# A nanobody against a Nocardia DUF5753 domain-containing protein

The nanobody covers a patch of this Nocardia protein where a helical face rich in glutamates lies beside strands and loops bearing arginines, a tyrosine and an aspartate. All structures and changes in binding described here are computed, and none is measured.

Target sequence: MTYTQWQEMCATGLAPLQRSLITEEARDRLNRTWQPDIIIGLLQTEAYARAILSACIAVLDLPNDLEETVSARMERQRLLDEDGRSFRFLIGEAALWRTVGTPAVMAEQLERLHDATANPRVSLGIVPLAAEYRAPANGFVIQDSRVVSTETVGGEIVSDQPADIALHEKTFEILENQAVYDAKAKDLIGKVRAFHLTR

Starting nanobody: QVQLVESGGGLVQPRGSLRLSCAASGFIFSTYMMSWYRQAPGKEREMVSTITAKYGITNYSDSVKGRFTISRDNAKNTVYLHMNSLKPEDTAVYYCNAGGSKGGPWGQGTQVTVSS

Predicted starting complex, target first:
């Protein structure tokens, strides 16, 4: 298990980190991602990604390489089109409501999210706000059954320990069981998109 | 190539039992949530039951809860639906699906008919 501070990891900017993620994520065939309150990076529109990454640069006081960083994040999304890969995405309903950028940015992002399951490699579940609390649920990524990554305010925690992987796999299955899919997920996305369009 | 093949359907009397099977190939079955759906004539396909990959956490629609049991055998790449106390309302084509995705692969299904 390793913890690396953002200041150390991003000393030369965010873009090198984003590009290293392309290489690291290419190693594995199954991506399982849980995000309680933001849209998963692989599903972000450019405008949504720009707002998130701009905020990160400002909060962490990093070298401002925003345009290069946004370009790299959008490039990562090509992984969604590669044969033999599978993406199992879970988001909390809160991610639909929480404003990133402007209401217009959110509406565009939710339209992208609504269309995400047209890709046969992508499964998208949404855990409703009313779902019973059953597991500690900070965001995380599981790559195959090889490694788990978790972001904190201060840095990134990475573990390849079997016990940590197993606990995250169990937590993912608990959340997966609580999620709504398909028509129910699309109805929820559409409801929240309509909210952003009229606020 | 992903394939899902359902079997075990048939004609059964009310309060009877059936066991459906779904054989899967072309993907890493042991890492996917598996689902049973059904579609009655003139109706939309609806979720019946789900089971998660490793820890086997199950979910059921209200209409089948207590009567149907989903299970899986990861060594055989197979998911099952044990149907008890069958009712005429259970008459439908039954399908399995991987990952809970509408866009995911569907088999041809297996017909279950509960005679009145």
């Amino acid at each position: 298990m390793t913890y690396t501070q953002w200041q150390e990891m991003c000393a030369t900017g965010l873009a090198p980190l984003q590009r290293s993620l392309i290489t690291e994520e290419a190693r594995d065939r199954l991506n399982r991602t849980w995000q309680p309150d933001i849209i998963i990076g692989l599903l972000q529109t450019e405008a949504y990604a720009r707002a998130i990454l701009s905020a990160c640069i400002a909060v962490l006081d990093l070298p401002n390489d925003l345009e290069e960083t946004v370009s790299a994040r959008m490039e990562r999304q090509r992984l969604l089109d590669e044969d033999g890969r599978s993406f199992r995405f879970l988001i909390g309903e809160a991610a639909l409501w929480r404003t990133v950028g402007t209401p217009a940015v959110m509406a565009e992002q939710l339209e992208r999210l609504h269309d995400a399951t047209a890709n046969p490699r992508v499964s998208l579940g949404i855990v409703p706000l009313a779902a019973e609390y059953r597991a500690p649920a900070n965001g995380f990524v599981i790559q195959d059954s090889r490694v788990v990554s978790t972001e904190t305010v201060g840095g990134e925690i990475v573990s390849d320990q079997p016990a940590d992987i197993a606990l995250h796999e169990k937590t993912f299955e608990i959340l997966e069981n609580q999620a709504v899919y398909d028509a129910k997920a699309k109805d929820l996305i559409g409801k929240v998109r309509a909210f952003h369009l009229t606020r | 190539q992903v394939q899902l093949v359902e079997s075990g359907g048939g004609l059964v009397q009310p309060r009877g039992s059936l066991r459906l099977s779904c054989a899967a190939s072309g993907f890493i079955f042991s890492t996917y949530m598996m689902s049973w759906y059904r579609q009655a004539p003139g109706k939309e396909r609806e979720m019946v039951s789900t089971i998660t990959a490793k820890y086997g956490i199950t979910n059921y629609s209200d209409s089948v809860k207590g009567r149907f049991t989903i299970s899986r055998d990861n060594a055989k790449n197979t998911v099952y639906l044990h149907m008890n106390s069958l009712k005429p309302e259970d008459t439908a084509v039954y399908y399995c699906n991987a990952g809970g995705s509408k866009g995911g692969p569907w088999g041809q299904g297996t017909q279950v008919t509960v005679s009145s």

Numbering runs sequentially along each chain and follows no antibody scheme. Initially, the binder's CDR1 meets target Leu30, Ser86, Arg88, Glu176 and Tyr181. CDR2 lies along the target helix from Ala166 to Asn177, CDR3 reaches target Ser123, and framework Tyr37 hydrogen-bonds to target Asp182. Replacements are always in the binder.

## 1. Gly99Phe

Relative to the starting design, Gly99Phe makes the predicted interaction neither stronger nor weaker. This CDR3 position trades a backbone hydrogen bond to target Ser123 for packing against target Tyr181. The two plausibly cancel, and glycine stays.

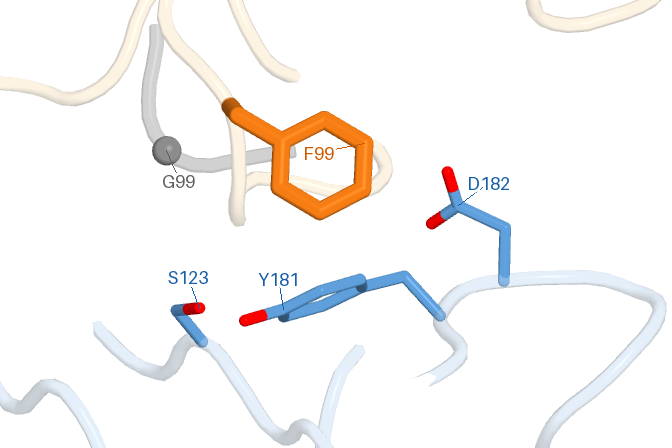
Gly99Phe near target Ser123, Tyr181 and Asp182, with the old side chain gray, the new one orange and target residues blue. Dashes in these pictures mark polar contacts in a single prediction; some don't hold up in repeat predictions, and the text doesn't count them.

## 2. Met33Val

Modelled in CDR1, Met33Val looks like a large downgrade. Methionine rests against target Glu176 and Tyr181, whereas the mutant cannot be placed reliably on the target. Short, branched valine may lack the reach and flexibility to fill that space, so methionine stays.

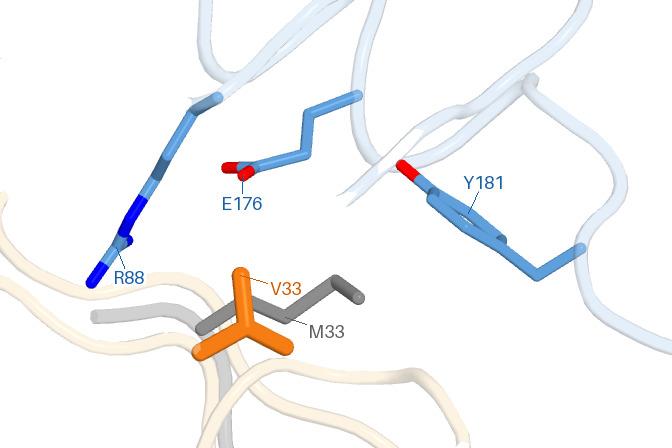
Met33Val near target Arg88, Glu176 and Tyr181.

## 3. Met33Asp/Lys102Tyr

Met33Asp/Lys102Tyr renders the binder far less sticky in the model, with no dependable binding arrangement. Aspartate would put a negative charge where methionine meets target Glu176, while CDR3 Lys102 only grazes target Asp182. Charge repulsion is plausible, but neither replacement is isolated, and both are dropped.

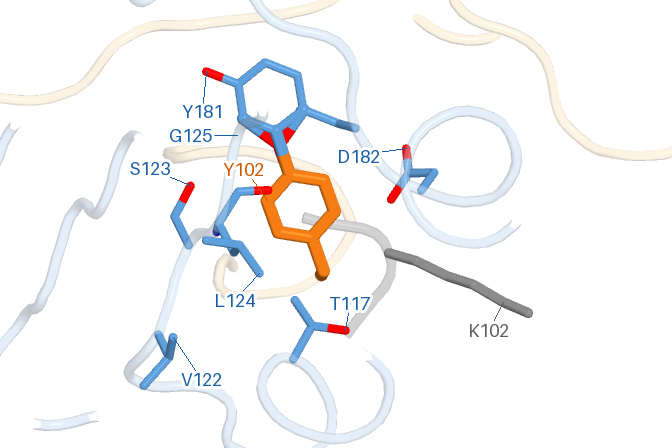
Lys102Tyr near target Thr117, Ser123, Tyr181 and Asp182.

## 4. Tyr55Lys

Adding Tyr55Lys should make binding much weaker, by prediction. In CDR2, Tyr55 lies against target Lys170 and Glu173, hydrogen-bonds to the backbone of target Ala166, and bonds to Glu173 through its own backbone. The mutant has no convincing placement and is discarded. Despite the nearby glutamates, a positive charge apparently cannot stand in for the ring.

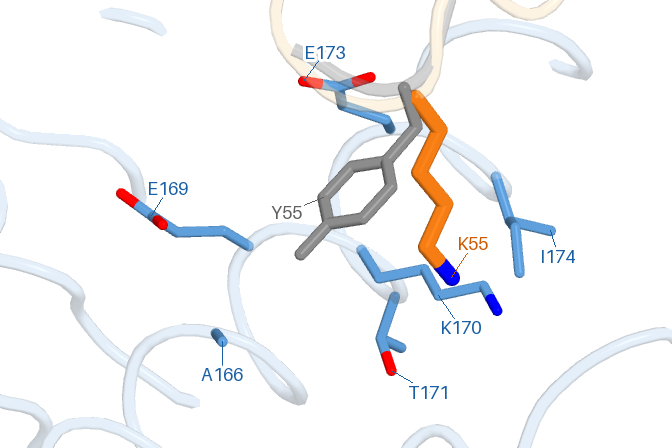
Tyr55Lys laid onto the earlier design's pose, near target Ala166, Glu169, Lys170 and Glu173.

## 5. Tyr55Asp

With Tyr55Asp, predicted binding worsens sharply. Again the complex is too uncertain to read new contacts from. Aspartate would lack tyrosine's reach toward target Ala166 and bring a carboxylate near target Glu173. Since both charges fare poorly, losing tyrosine seems the common cause, and it is retained.

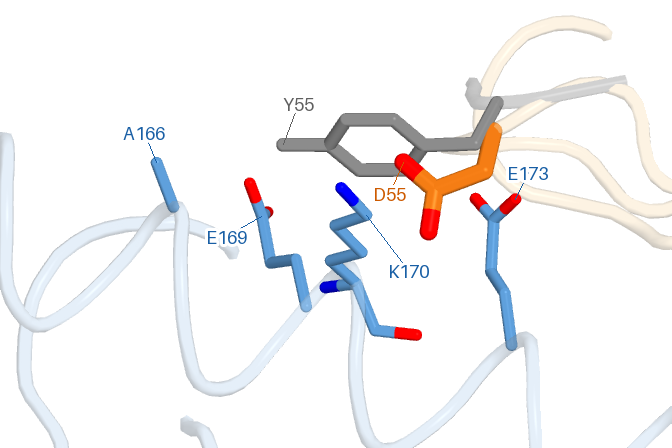
Tyr55Asp laid onto the earlier design's pose, near target Ala166, Lys170 and Glu173.

## 6. Tyr55Gly

Tyr55Gly greatly reduces computed affinity and leaves the binder's position unresolved. Glycine could still offer a backbone hydrogen bond to target Glu173, but has no side chain to cover the helix. The backbone alone appears insufficient, and the starting design remains the best so far.

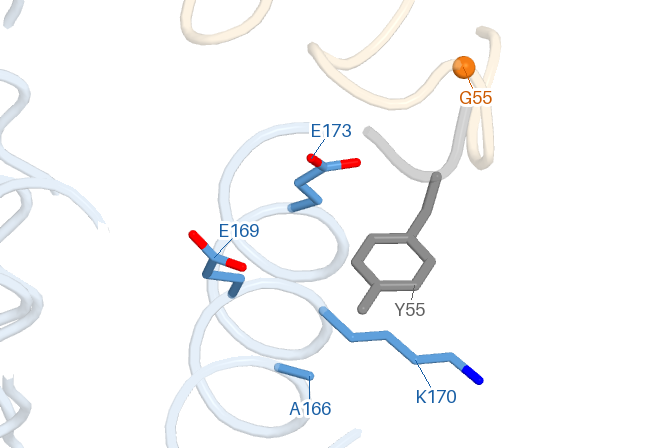
Tyr55Gly laid onto the earlier design's pose, near target Ala166, Lys170 and Glu173.

## 7. Thr31Glu

Relative to the starting design, Thr31Glu makes the predicted interaction stronger. In CDR1, threonine packs against target Leu30 and makes a backbone hydrogen bond to target Arg88. Glutamate forms a salt bridge with target Arg29, likely helping because its length and charge suit this basic spot. This mutant becomes the best design so far.

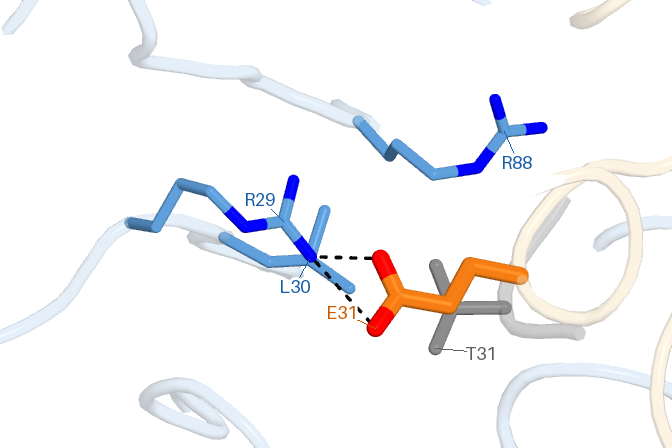
Thr31Glu near target Arg29, Leu30 and Arg88.

## 8. Gly100Pro

Modelled on the Thr31Glu design, Gly100Pro looks like a wash. Glycine in CDR3 only brushes target Tyr181 and Asp182, while proline packs against Tyr181 and binder Ser101 gains a hydrogen bond to Asp182. However, binder Tyr32 and Tyr37 lose their hydrogen bonds to target Ser86 and Asp182, and binder Met33 leaves Tyr181. Gains and losses seem to balance, and the replacement is not adopted.

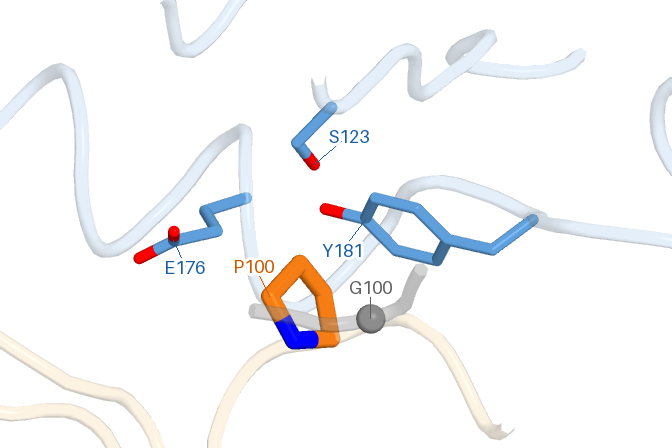
Gly100Pro near target Ser123, Glu176 and Tyr181.

## 9. Tyr55His

Tyr55His leaves the modelled binder far less adhesive, without a trustworthy fit. In the best design so far, tyrosine covers target Glu169 as well as Lys170 and Glu173. Histidine is aromatic but smaller and has no hydroxyl, suggesting that a ring alone is not enough. Tyrosine stays.

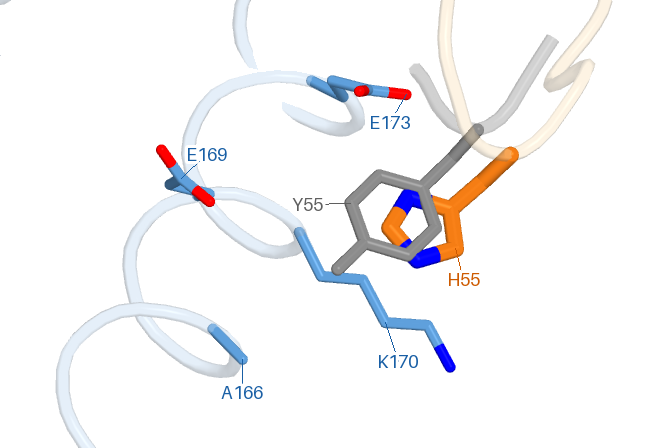
Tyr55His near target Ala166, Glu169, Lys170 and Glu173.

## 10. Thr52Ile/Tyr55Gly

Adding Thr52Ile/Tyr55Gly is expected to weaken binding greatly. No reliable complex emerges, and the pair is dropped. In CDR2, Thr52 packs against and hydrogen-bonds to target Glu173, using a hydroxyl that isoleucine lacks. Tyr55Gly is already very damaging alone, so the effect of isoleucine remains unknown.

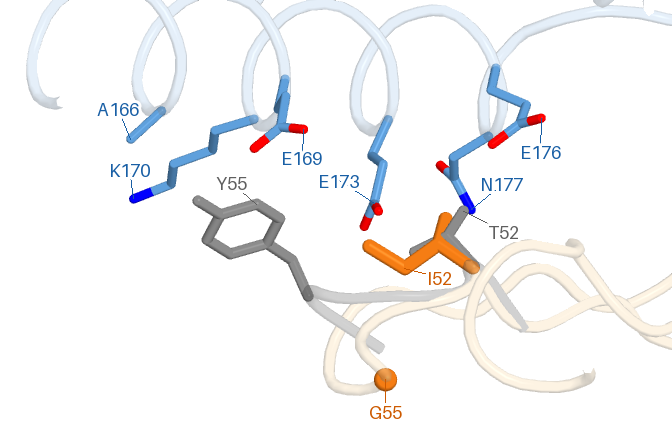
Thr52Ile/Tyr55Gly laid onto the earlier design's pose, near target Ala166, Lys170, Glu173 and Asn177.

## 11. Met33Phe/Ile57Arg

With Met33Phe/Ile57Arg, computed binding falls steeply, and the binder's placement becomes uncertain. Phenylalanine puts a rigid ring where methionine meets target Glu176 and Tyr181. Arginine replaces the compact CDR2 side chain that lies against target Glu173, Ile174 and Asn177. Either could spoil the fit, and neither is kept.

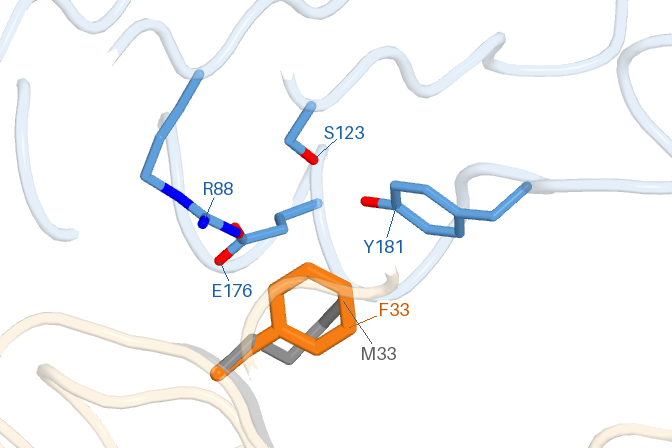
Met33Phe laid onto the earlier design's pose, near target Arg88, Glu176 and Tyr181.

## 12. Lys102Ser

Lys102Ser enhances predicted affinity. In the Thr31Glu design, this CDR3 lysine packs against target Asp182 and makes a backbone hydrogen bond to it, but also sits near the positive target Lys186. Serine merely brushes target Thr117, so relief of charge repulsion is a likelier explanation than any new contact. The best design so far is now Thr31Glu/Lys102Ser.

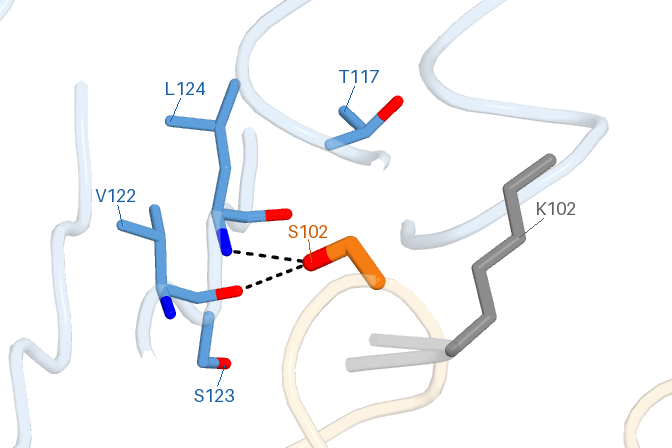
Lys102Ser near target Thr117, Val122, Ser123 and Leu124, with the old binder laid onto the new pose.

## 13. Ser102Val

Relative to the best design so far, Ser102Val leaves the predicted interaction about as strong. Valine exchanges serine's light touch on target Thr117 for packing against target Asp182. A nonpolar group probably gains little beside a carboxylate, and serine stays.

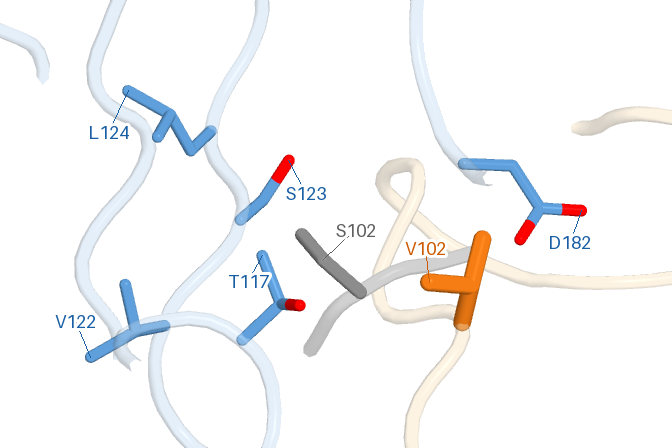
Ser102Val near target Thr117, Ser123 and Asp182.

## 14. Ser102Pro/Gly103Leu

In silico, Ser102Pro/Gly103Leu looks like a downgrade. Serine and glycine only skim target Thr117, with glycine also near target Pro120. Proline now packs against target Thr117 and Asp182, and leucine against target Ala118. The added contacts do not explain the decline, though both replacements could constrain CDR3 unfavorably. The pair is dropped.

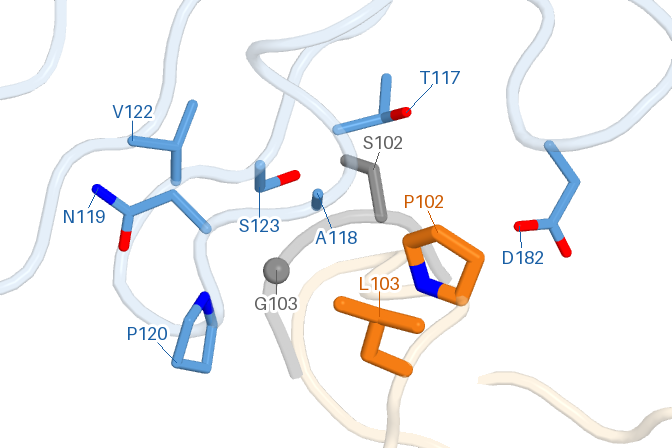
Ser102Pro/Gly103Leu near target Thr117, Ala118, Pro120 and Asp182.

## 15. Ser101Asp/Gly103Ala

Ser101Asp/Gly103Ala makes the binder less sticky in the model. Where Ser101 lightly touches target Asp182, aspartate brings a like charge close. Alanine grazes Asp182 instead of target Thr117 and Pro120, and binder Ser102 gains a hydrogen bond to Asp182. Repulsion may outweigh that bond, although alanine's share is unknown. Neither replacement is kept.

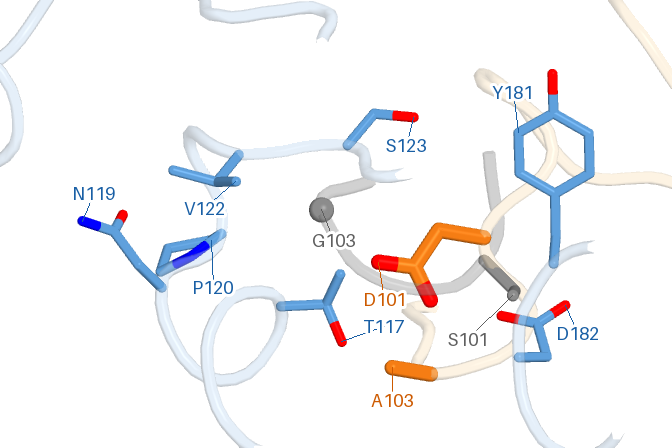
Ser101Asp/Gly103Ala near target Thr117, Pro120 and Asp182.

## 16. Ser102Gln

Adding Ser102Gln should leave binding essentially unchanged, by prediction. Glutamine extends to target Asp182 and Lys186, where serine only brushes target Thr117. Serine, valine and glutamine fare alike, supporting the idea that shedding lysine's charge matters more than added contact. Serine is retained.

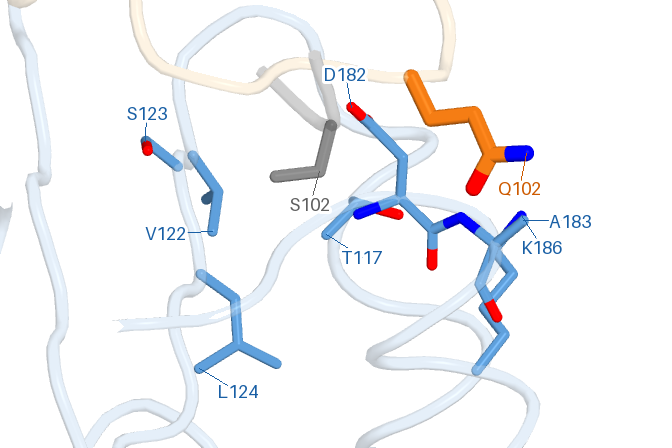
Ser102Gln near target Thr117, Asp182 and Lys186.

## 17. Gly100Pro/Gly103Asn

With Gly100Pro/Gly103Asn, predicted binding improves. Both glycines make only glancing contact, whereas proline packs against target Ser123 and Tyr181 and asparagine hydrogen-bonds to the backbone of target Thr117. Binder Ser102 also gains a hydrogen bond to target Asp182. Elsewhere, binder Tyr32 and Asn59 lose hydrogen bonds to target Ser86 and the Asn177 backbone, and binder Met33 leaves Tyr181.

A better anchored CDR3 may outweigh these losses. Proline alone is neutral in the earlier Lys102 background and asparagine is never tried alone, so the credit goes to the pair, which is kept.

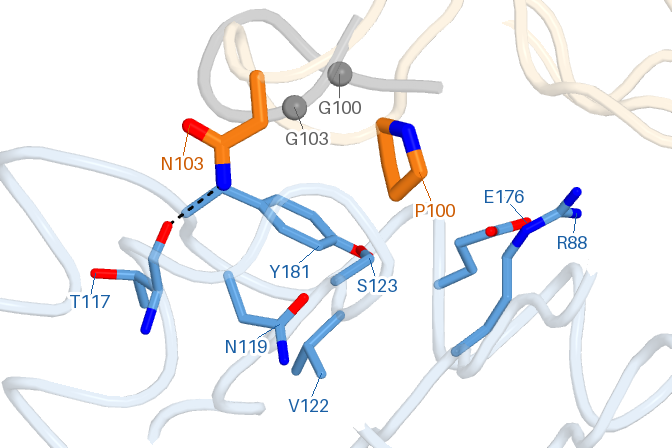
Gly100Pro/Gly103Asn near target Thr117, Ser123 and Tyr181, with the old binder laid onto the new pose.

## The best design and what this target wants

The best design overall carries Thr31Glu/Gly100Pro/Lys102Ser/Gly103Asn. It is predicted to bind far better than the starting nanobody, with a confidently modelled interface.

Final nanobody: QVQLVESGGGLVQPRGSLRLSCAASGFIFSEYMMSWYRQAPGKEREMVSTITAKYGITNYSDSVKGRFTISRDNAKNTVYLHMNSLKPEDTAVYYCNAGPSSNGPWGQGTQVTVSS

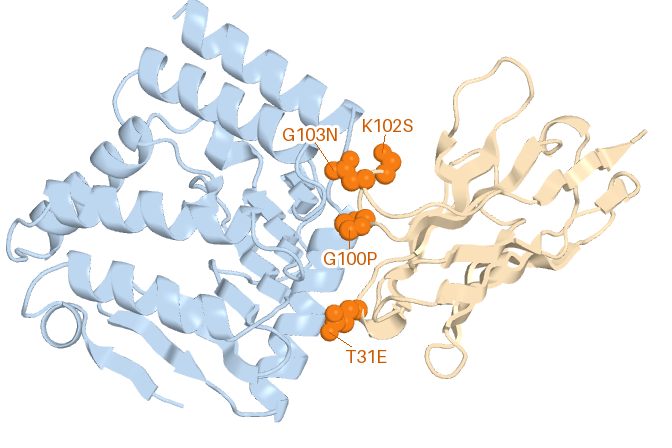
The final complex, with the target pale blue, the binder pale orange and side chains that differ from the start as orange spheres.

The predictions favor preserving CDR2's hold on the target helix. Binder Tyr55 supplies a broad ring and a hydrogen bond to the Ala166 backbone. Around it, binder Thr52 hydrogen-bonds to target Glu173, Lys54 pairs with target Glu169, and Ile57 packs against target Ile174, although none of these three is varied alone.

In CDR1, they favor flexible Met33 against target Glu176 and an acidic Glu31 facing target Arg29. In CDR3, they favor an uncharged residue such as serine at 102, with Pro100 against target Tyr181 and Asn103 bonding to the target Thr117 backbone as a pair.

The predictions argue against replacing binder Tyr55 or shortening Met33, against a positive charge near target Lys186 and, less certainly, against a negative one near target Asp182. Extra packing from CDR3 is not by itself enough to improve modelled binding.